Mutational analysis of an antibody Fv against a Marinomonas MIF family protein

The starting design is an antibody Fv that sits on a largely helical face of its target, a macrophage migration inhibitory factor family protein from Marinomonas. Structures and binding effects here are model predictions, not experimental findings.

Target: MFRIRVRGLPFEDLEFLSERLIRKLASLTDLPASLFTLEYEKSIYLSVAGASSGFPYFEISWLNSSPQLKPKIATSIEELVRTAVEPQQEIVVVFHDIDEQNYFKNGKHV

Starting design: VH: QVQLQESGPGLVAPSQSLSITCTVSGFSLRRYYVNWVRQPPGKGLEWLGMIALRDYTAYNSALKSRLSISKDNSKSQVFLKMNSLHTDDTARYYCARMTQHGLDYWGQGTTVTVSS VL: DIVLTQSPASLSASVGETVTITCRASGNIYNELAWYQQKQGKSPQLLVYYANDLADGVPSRFSGSGSGTQYSLKINSLQPDDFGSYYCQHYNKGPYTFGGGTKLEIK

A model of the two together, with the target as the first chain:
């Protein structure tokens, strides 16, 4: 299970990049692409000055993570997303490691 | 049904600027990137640059100081400008639609000759 | 920038033969590689994307393979219509460079 939640990127941009994103991450992790889900999440970003444009924010929930791969995954996401954003735009990737004991599918432990 | 067509000046003098328009139909520039590619006579393909959905651009590293790509989504047009031309810029210039599967549709290209 | 080295630069073959063209990348491109065919006087046409997936309408005698930095295009049972130039291109990270091309000529 490798779940990618994305905020701060318009739907059309994420949709355009979706297959490449999934295929690249599946290749990097040596996991079947079928284990990957990609979710678009619309959000409103706020700061002390009121509303702001925000930034692309990738939240990755990863069952049986390989910590040594995280830098390469984060770099690969940045390189791919950079075509859809301005050169100075901040792009953030956050990993949530999932313990097997906390993951159930169809009411059953995997 | 998907079509791209390039329109350019044909003959241009050295040191001048080149402007080419790519007019597209059968798809939206809000959903696909467009790439520019050129081919000098008898030579291979050279990627020039691209424009993304949000008008962000990327360029050939050797040419980027001379290139500018822009578009008008409402007119279904993409524009290539190249400054400071020299005879080595003589080529056939293509625009092509980019998907997640590469450049799936190409225009027929327009020939630009840089000569005094 | 990722450089694609395509070989051979030219190749002569007879109808019915099988040929292989190679494309080597200077860095990992994660199968983000396309192959194009260009017949004399025509625009390039997409043959293969993502290293090994055939574009719509491309005959199954064409096949792509490879991973990492090493990629190949194989053409089984050459037909008269297959003669022309072939280019690889990566789209991993910009610039999206092309290989130098392979001219396939009838022997």

Numbering is sequential along each chain and follows no antibody scheme. Heavy-chain Tyr33 and Gln100 rest on target Phe16, while CDR-H2 spans target Asp13 and the stretch from Thr83 to Glu86. Light-chain Glu32, Asp53 and Lys93 form salt bridges with target Arg20 and Lys24, Arg23, and Glu79, respectively. Each variant is made from, and compared with, the best design so far, called the working design.

Heavy-chain Y33L and R54Y with light-chain N31H hold a predicted binding advantage over the starting design. Leu33 keeps the contact with target Phe16 and packs against Thr83 instead of hydrogen bonding to it. Tyr54 trades a salt bridge to target Asp13 for a hydrogen bond and adds packing on Ala84, Val85 and Glu86. His31 hydrogen bonds to target Ser27, where asparagine had no steady partner. The individual contributions are unresolved, and all three mutations enter the working design.

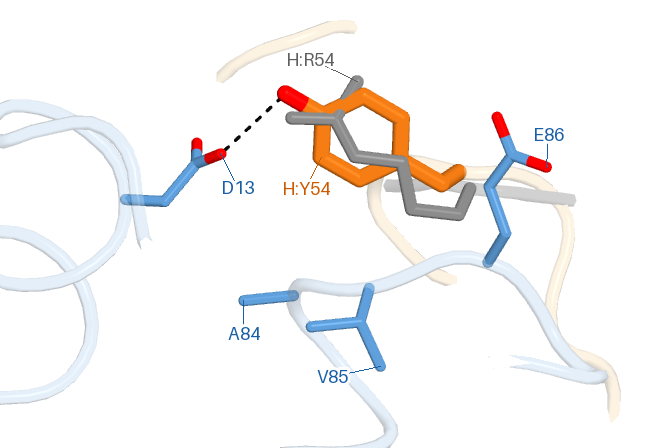
Heavy-chain R54Y beside target Asp13, Ala84, Val85 and Glu86, with the old side chain (overlaid on the new pose) gray, the new one orange and the target blue. Here and below, any dashes link polar atoms that lie close in one sampled model; the text counts only contacts that most of the models share.

When introduced together, heavy-chain Y54F and light-chain Y30F and K93R severely impair predicted binding. No reliable pose emerges. Losing the Tyr54 hydroxyl may cost the bond to target Asp13, but the light-chain changes, facing target Leu28, Lys72 and Glu79, could also be responsible.

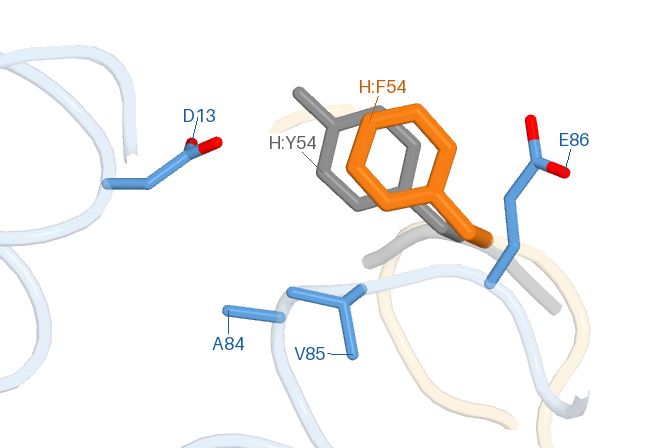
Heavy-chain Y54F with target Asp13, Ala84, Val85 and Glu86.

Heavy-chain Y56F with light-chain Y50I and Y96I is predicted to be strongly affinity-reducing. The model cannot place this variant with confidence. In the working design, Tyr56 lies against target Arg82 and Pro87, Tyr50 packs on Arg23 and hydrogen bonds to its backbone, and Tyr96 grazes Arg20. Tyrosine rings stack well against arginine, so these losses may add up.

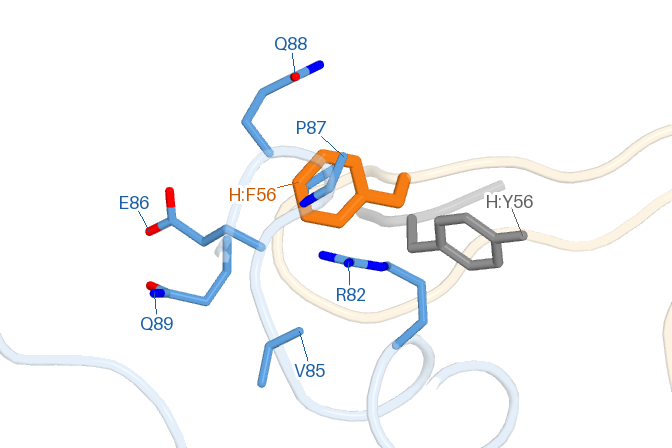
Heavy-chain Y56F, overlaid on the earlier pose, near target Arg82 and Pro87.

The light-chain G94F substitution enhances predicted affinity. Glycine had no stable contact, whereas Phe94 packs on target Glu79 and Thr83 and hydrogen bonds to Glu79 through its own backbone. Covering this surface apparently outweighs the loss of light-chain Lys93 packing on Glu79. The mutation is retained.

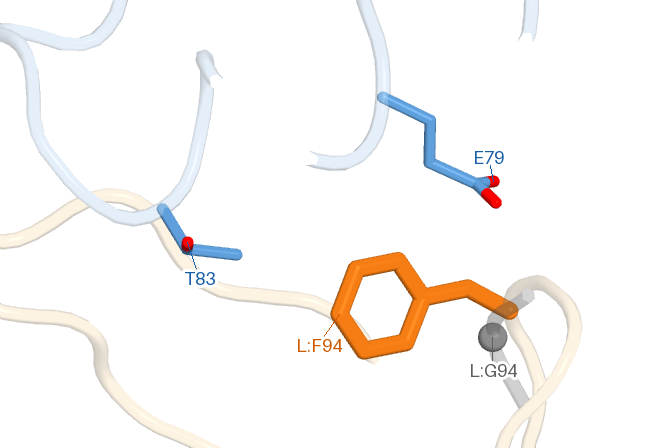
Light-chain G94F with target Glu79 and Thr83.

With heavy-chain Y56R, predicted binding goes down. Arg56 gains a hydrogen bond to the backbone of target Glu79 and still touches Arg82, but it leaves Pro87, and light-chain Phe94 stops packing on Glu79. A neutral ring probably suits a proline and a positively charged neighbor better than arginine does.

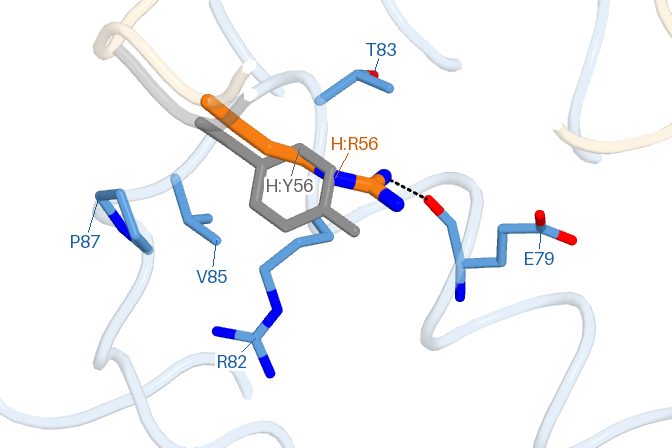
Heavy-chain Y56R near target Glu79, Arg82 and Pro87.

Heavy-chain Y54L is modeled together with light-chain F94I, and the pair appears to impair binding. Leu54 keeps target Val85 and Glu86 but loses Asp13 and Ala84, while Ile94 makes no lasting contact. Both aliphatic side chains seem to lack the reach of the rings they replace.

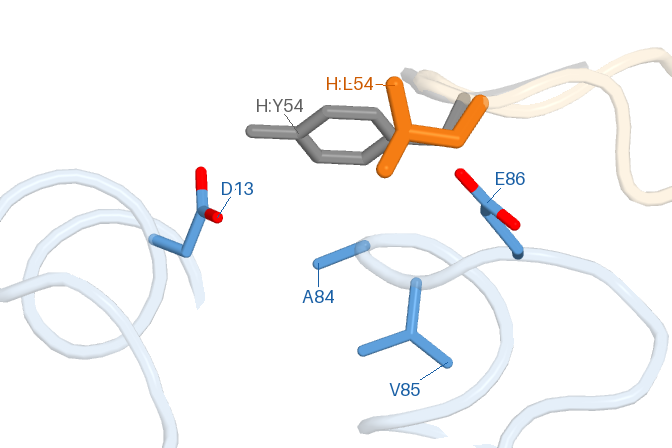
Heavy-chain Y54L with target Asp13, Ala84, Val85 and Glu86.

Against heavy-chain L53N with light-chain Y30M, the working design has a large predicted advantage. Asn53 preserves the backbone hydrogen bond with target Thr83 but gives up leucine's packing on Phe16 and Ala84. Met30 stays on target Leu28 and picks up Lys24, but loses Ser27. Heavy-chain Leu33 also leaves Phe16, and light-chain His31 loses its bond to Ser27, suggesting that both patches loosen.

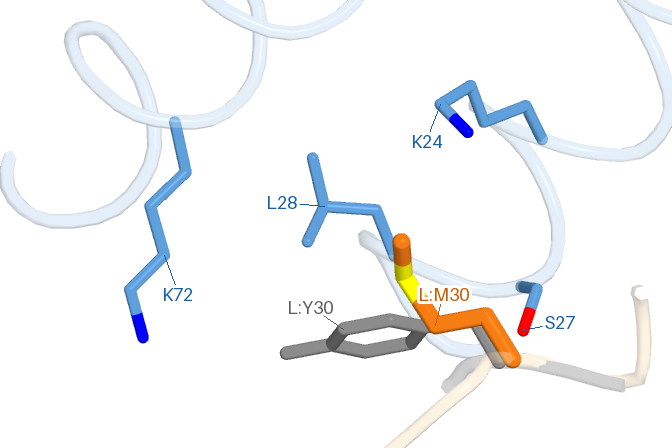
Light-chain Y30M with target Lys24, Ser27, Leu28 and Lys72.

Introducing heavy-chain Y54P with light-chain E32S and F94E sharply impairs predicted binding. No dependable pose is obtained. Proline cannot replace the Tyr54 bond to target Asp13, serine removes the salt bridges to Arg20 and Lys24, and Glu94 would put a like charge beside Glu79. Any of these could contribute.

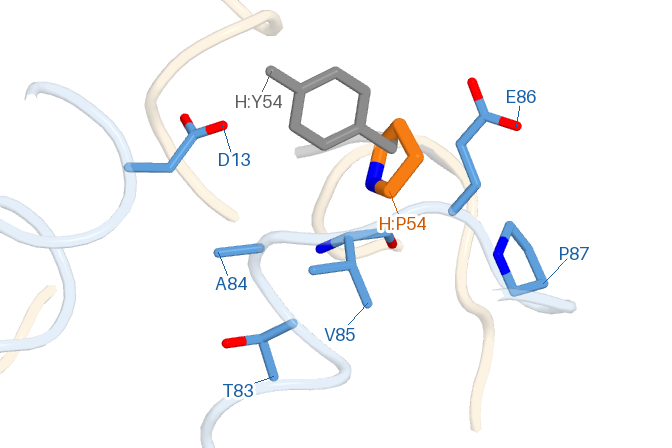
Heavy-chain Y54P, overlaid on the earlier pose, near target Asp13, Ala84, Val85 and Glu86.

The combination of heavy-chain L33N and light-chain E32Q is computed to be strongly affinity-reducing. Its placement on the target is uncertain. Asparagine is a poor nonpolar partner for target Phe16, and glutamine keeps the shape of Glu32 without the charge that pairs with Arg20 and Lys24. Either loss may matter.

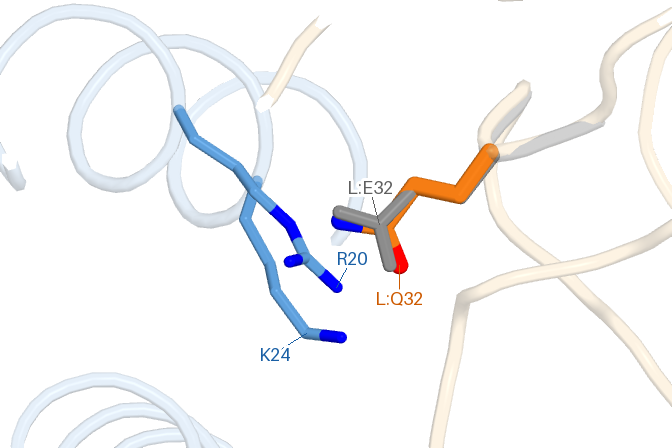
Light-chain E32Q, overlaid on the earlier pose, with target Arg20 and Lys24.

The heavy-chain Y54R reversion is about neutral for predicted affinity. Arg54 restores the salt bridge to target Asp13, hydrogen bonds to the Ala84 backbone and packs on Val85 and Glu86, while heavy-chain Arg31 and Gln100 each lose a contact. The position seems to accept either long side chain with a polar tip for Asp13. Tyr54 stays in the working design.

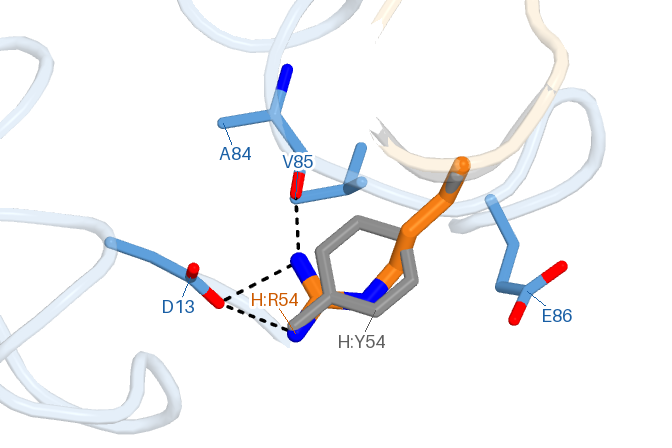
Heavy-chain Y54R with target Asp13, Ala84, Val85 and Glu86.

With heavy-chain A52G and light-chain N92D, predicted binding goes up. Asp92 keeps its backbone hydrogen bond to target Lys24 and adds a salt bridge to it. Gly52 largely withdraws from target Thr83, and heavy-chain Met50 now packs there. The new charge pair is a plausible cause, although neither mutation is tested alone. Both are carried forward.

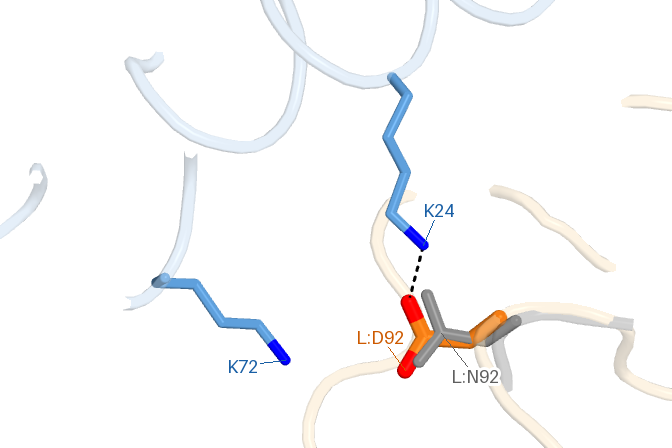
Light-chain N92D with target Lys24 and Lys72.

Modeling heavy-chain T99D with light-chain I29V leaves binding essentially unaffected. Residue 99 only brushes target Phe16 before and after, and residue 29 has no consistent contact, which likely explains the tolerance. Neither mutation is kept.

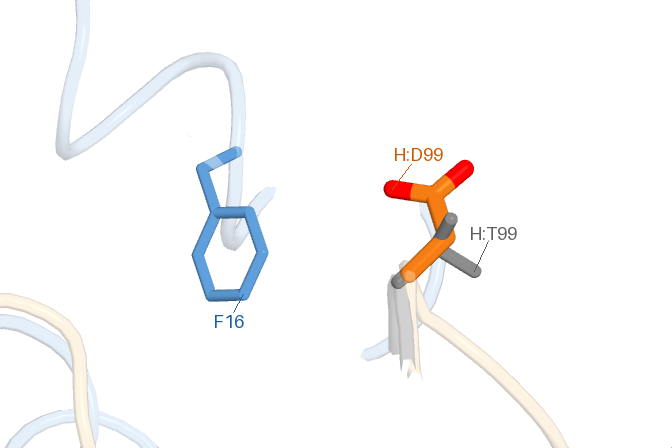
Heavy-chain T99D with target Phe16.

Between heavy-chain L33V with light-chain Y91D and the working design, the predicted advantage goes to the working design. The shorter Val33 holds target Phe16 but loses Thr83. Asp91 replaces ring packing on target Arg20 with a salt bridge, while light-chain Glu32 loses its bridge to Lys24 and heavy-chain His101 shifts from Arg20 to Glu19. The new polar contacts apparently fail to offset the losses.

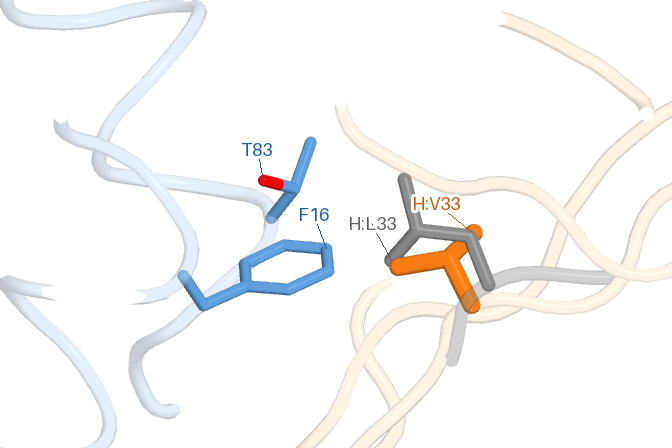
Heavy-chain L33V with target Phe16 and Thr83.

When introduced alone, light-chain K93T has little effect on predicted binding. Threonine removes a positive charge near target Lys72 and hydrogen bonds to Glu79. Both changes look favorable, so the contacts do not explain the tie. Lys93 remains.

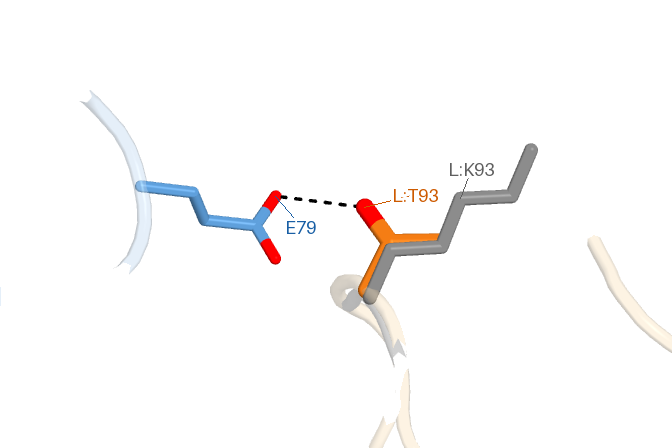
Light-chain K93T with target Glu79.

Heavy-chain Q100L with light-chain D92G and Y96I is predicted to reduce affinity greatly. Leu100 packs on target Phe16 and Arg20 as glutamine did. Gly92 keeps the backbone bond to target Lys24 but loses the salt bridge, Ile96 loses a marginal contact with Arg20, and heavy-chain Met50 leaves Thr83. These changes only partly account for so large a drop.

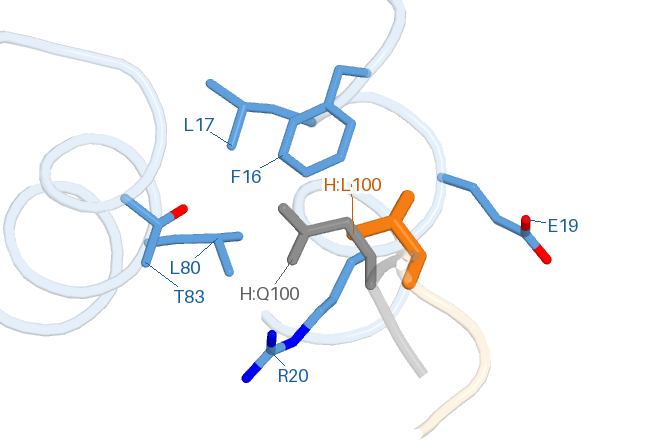
Heavy-chain Q100L near target Phe16, Arg20 and Thr83.

The heavy-chain L33W, G52T and L53D substitutions together cause a large fall in predicted affinity. The model finds no convincing pose. Tryptophan and threonine may crowd target Phe16 and Thr83, and aspartate would put a charge where leucine covered Phe16 and Ala84.

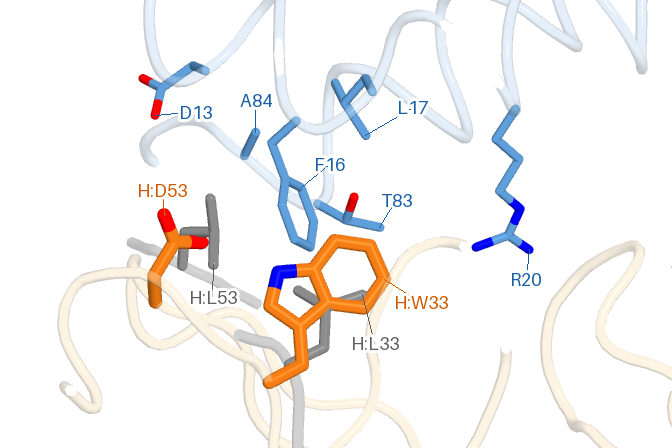
Heavy-chain L33W and L53D near target Asp13, Phe16, Thr83 and Ala84.

The best design overall carries heavy-chain Y33L, A52G and R54Y and light-chain N31H, N92D and G94F. Its interface is modeled with confidence, and its predicted binding is far better than that of the starting design.

Final design: VH: QVQLQESGPGLVAPSQSLSITCTVSGFSLRRYLVNWVRQPPGKGLEWLGMIGLYDYTAYNSALKSRLSISKDNSKSQVFLKMNSLHTDDTARYYCARMTQHGLDYWGQGTTVTVSS VL: DIVLTQSPASLSASVGETVTITCRASGNIYHELAWYQQKQGKSPQLLVYYANDLADGVPSRFSGSGSGTQYSLKINSLQPDDFGSYYCQHYDKFPYTFGGGTKLEIK

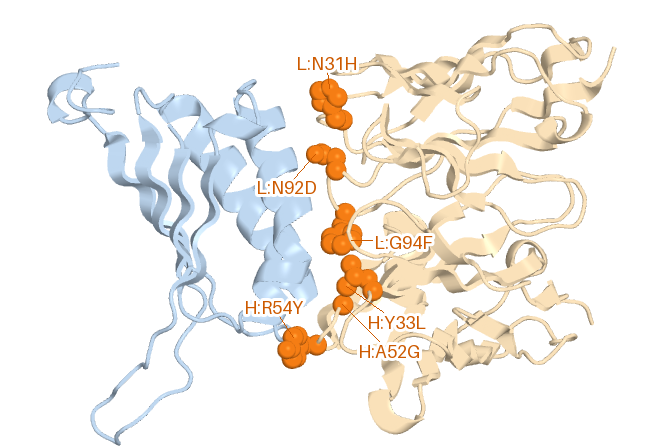
The final complex, with the target pale blue, the binder pale orange and side chains that differ from the start as orange spheres.

The predictions favor nonpolar cover for target Phe16, Thr83 and Ala84, supplied by leucines at heavy-chain 33 and 53 and phenylalanine at light-chain 94. They favor tyrosine or arginine at heavy-chain 54 to reach target Asp13, and tyrosine at heavy-chain 56 against Arg82 and Pro87. The target's basic stretch of Arg20, Arg23 and Lys24 is matched by acidic residues at light-chain 32, 53 and 92 and tyrosines at 50 and 91, while light-chain Tyr30 and His31 engage target Ser27. Light-chain 29 and 93 and heavy-chain 99 tolerate the changes tried.

The predictions argue against polar or very bulky replacements for the leucines, removal of the light-chain acidic charges, and loss of the contacting aromatic rings, even in exchange for a salt bridge. Most of these cautions come from combined mutations; the clearest single-position evidence favors the rings at light-chain 94 and heavy-chain 56.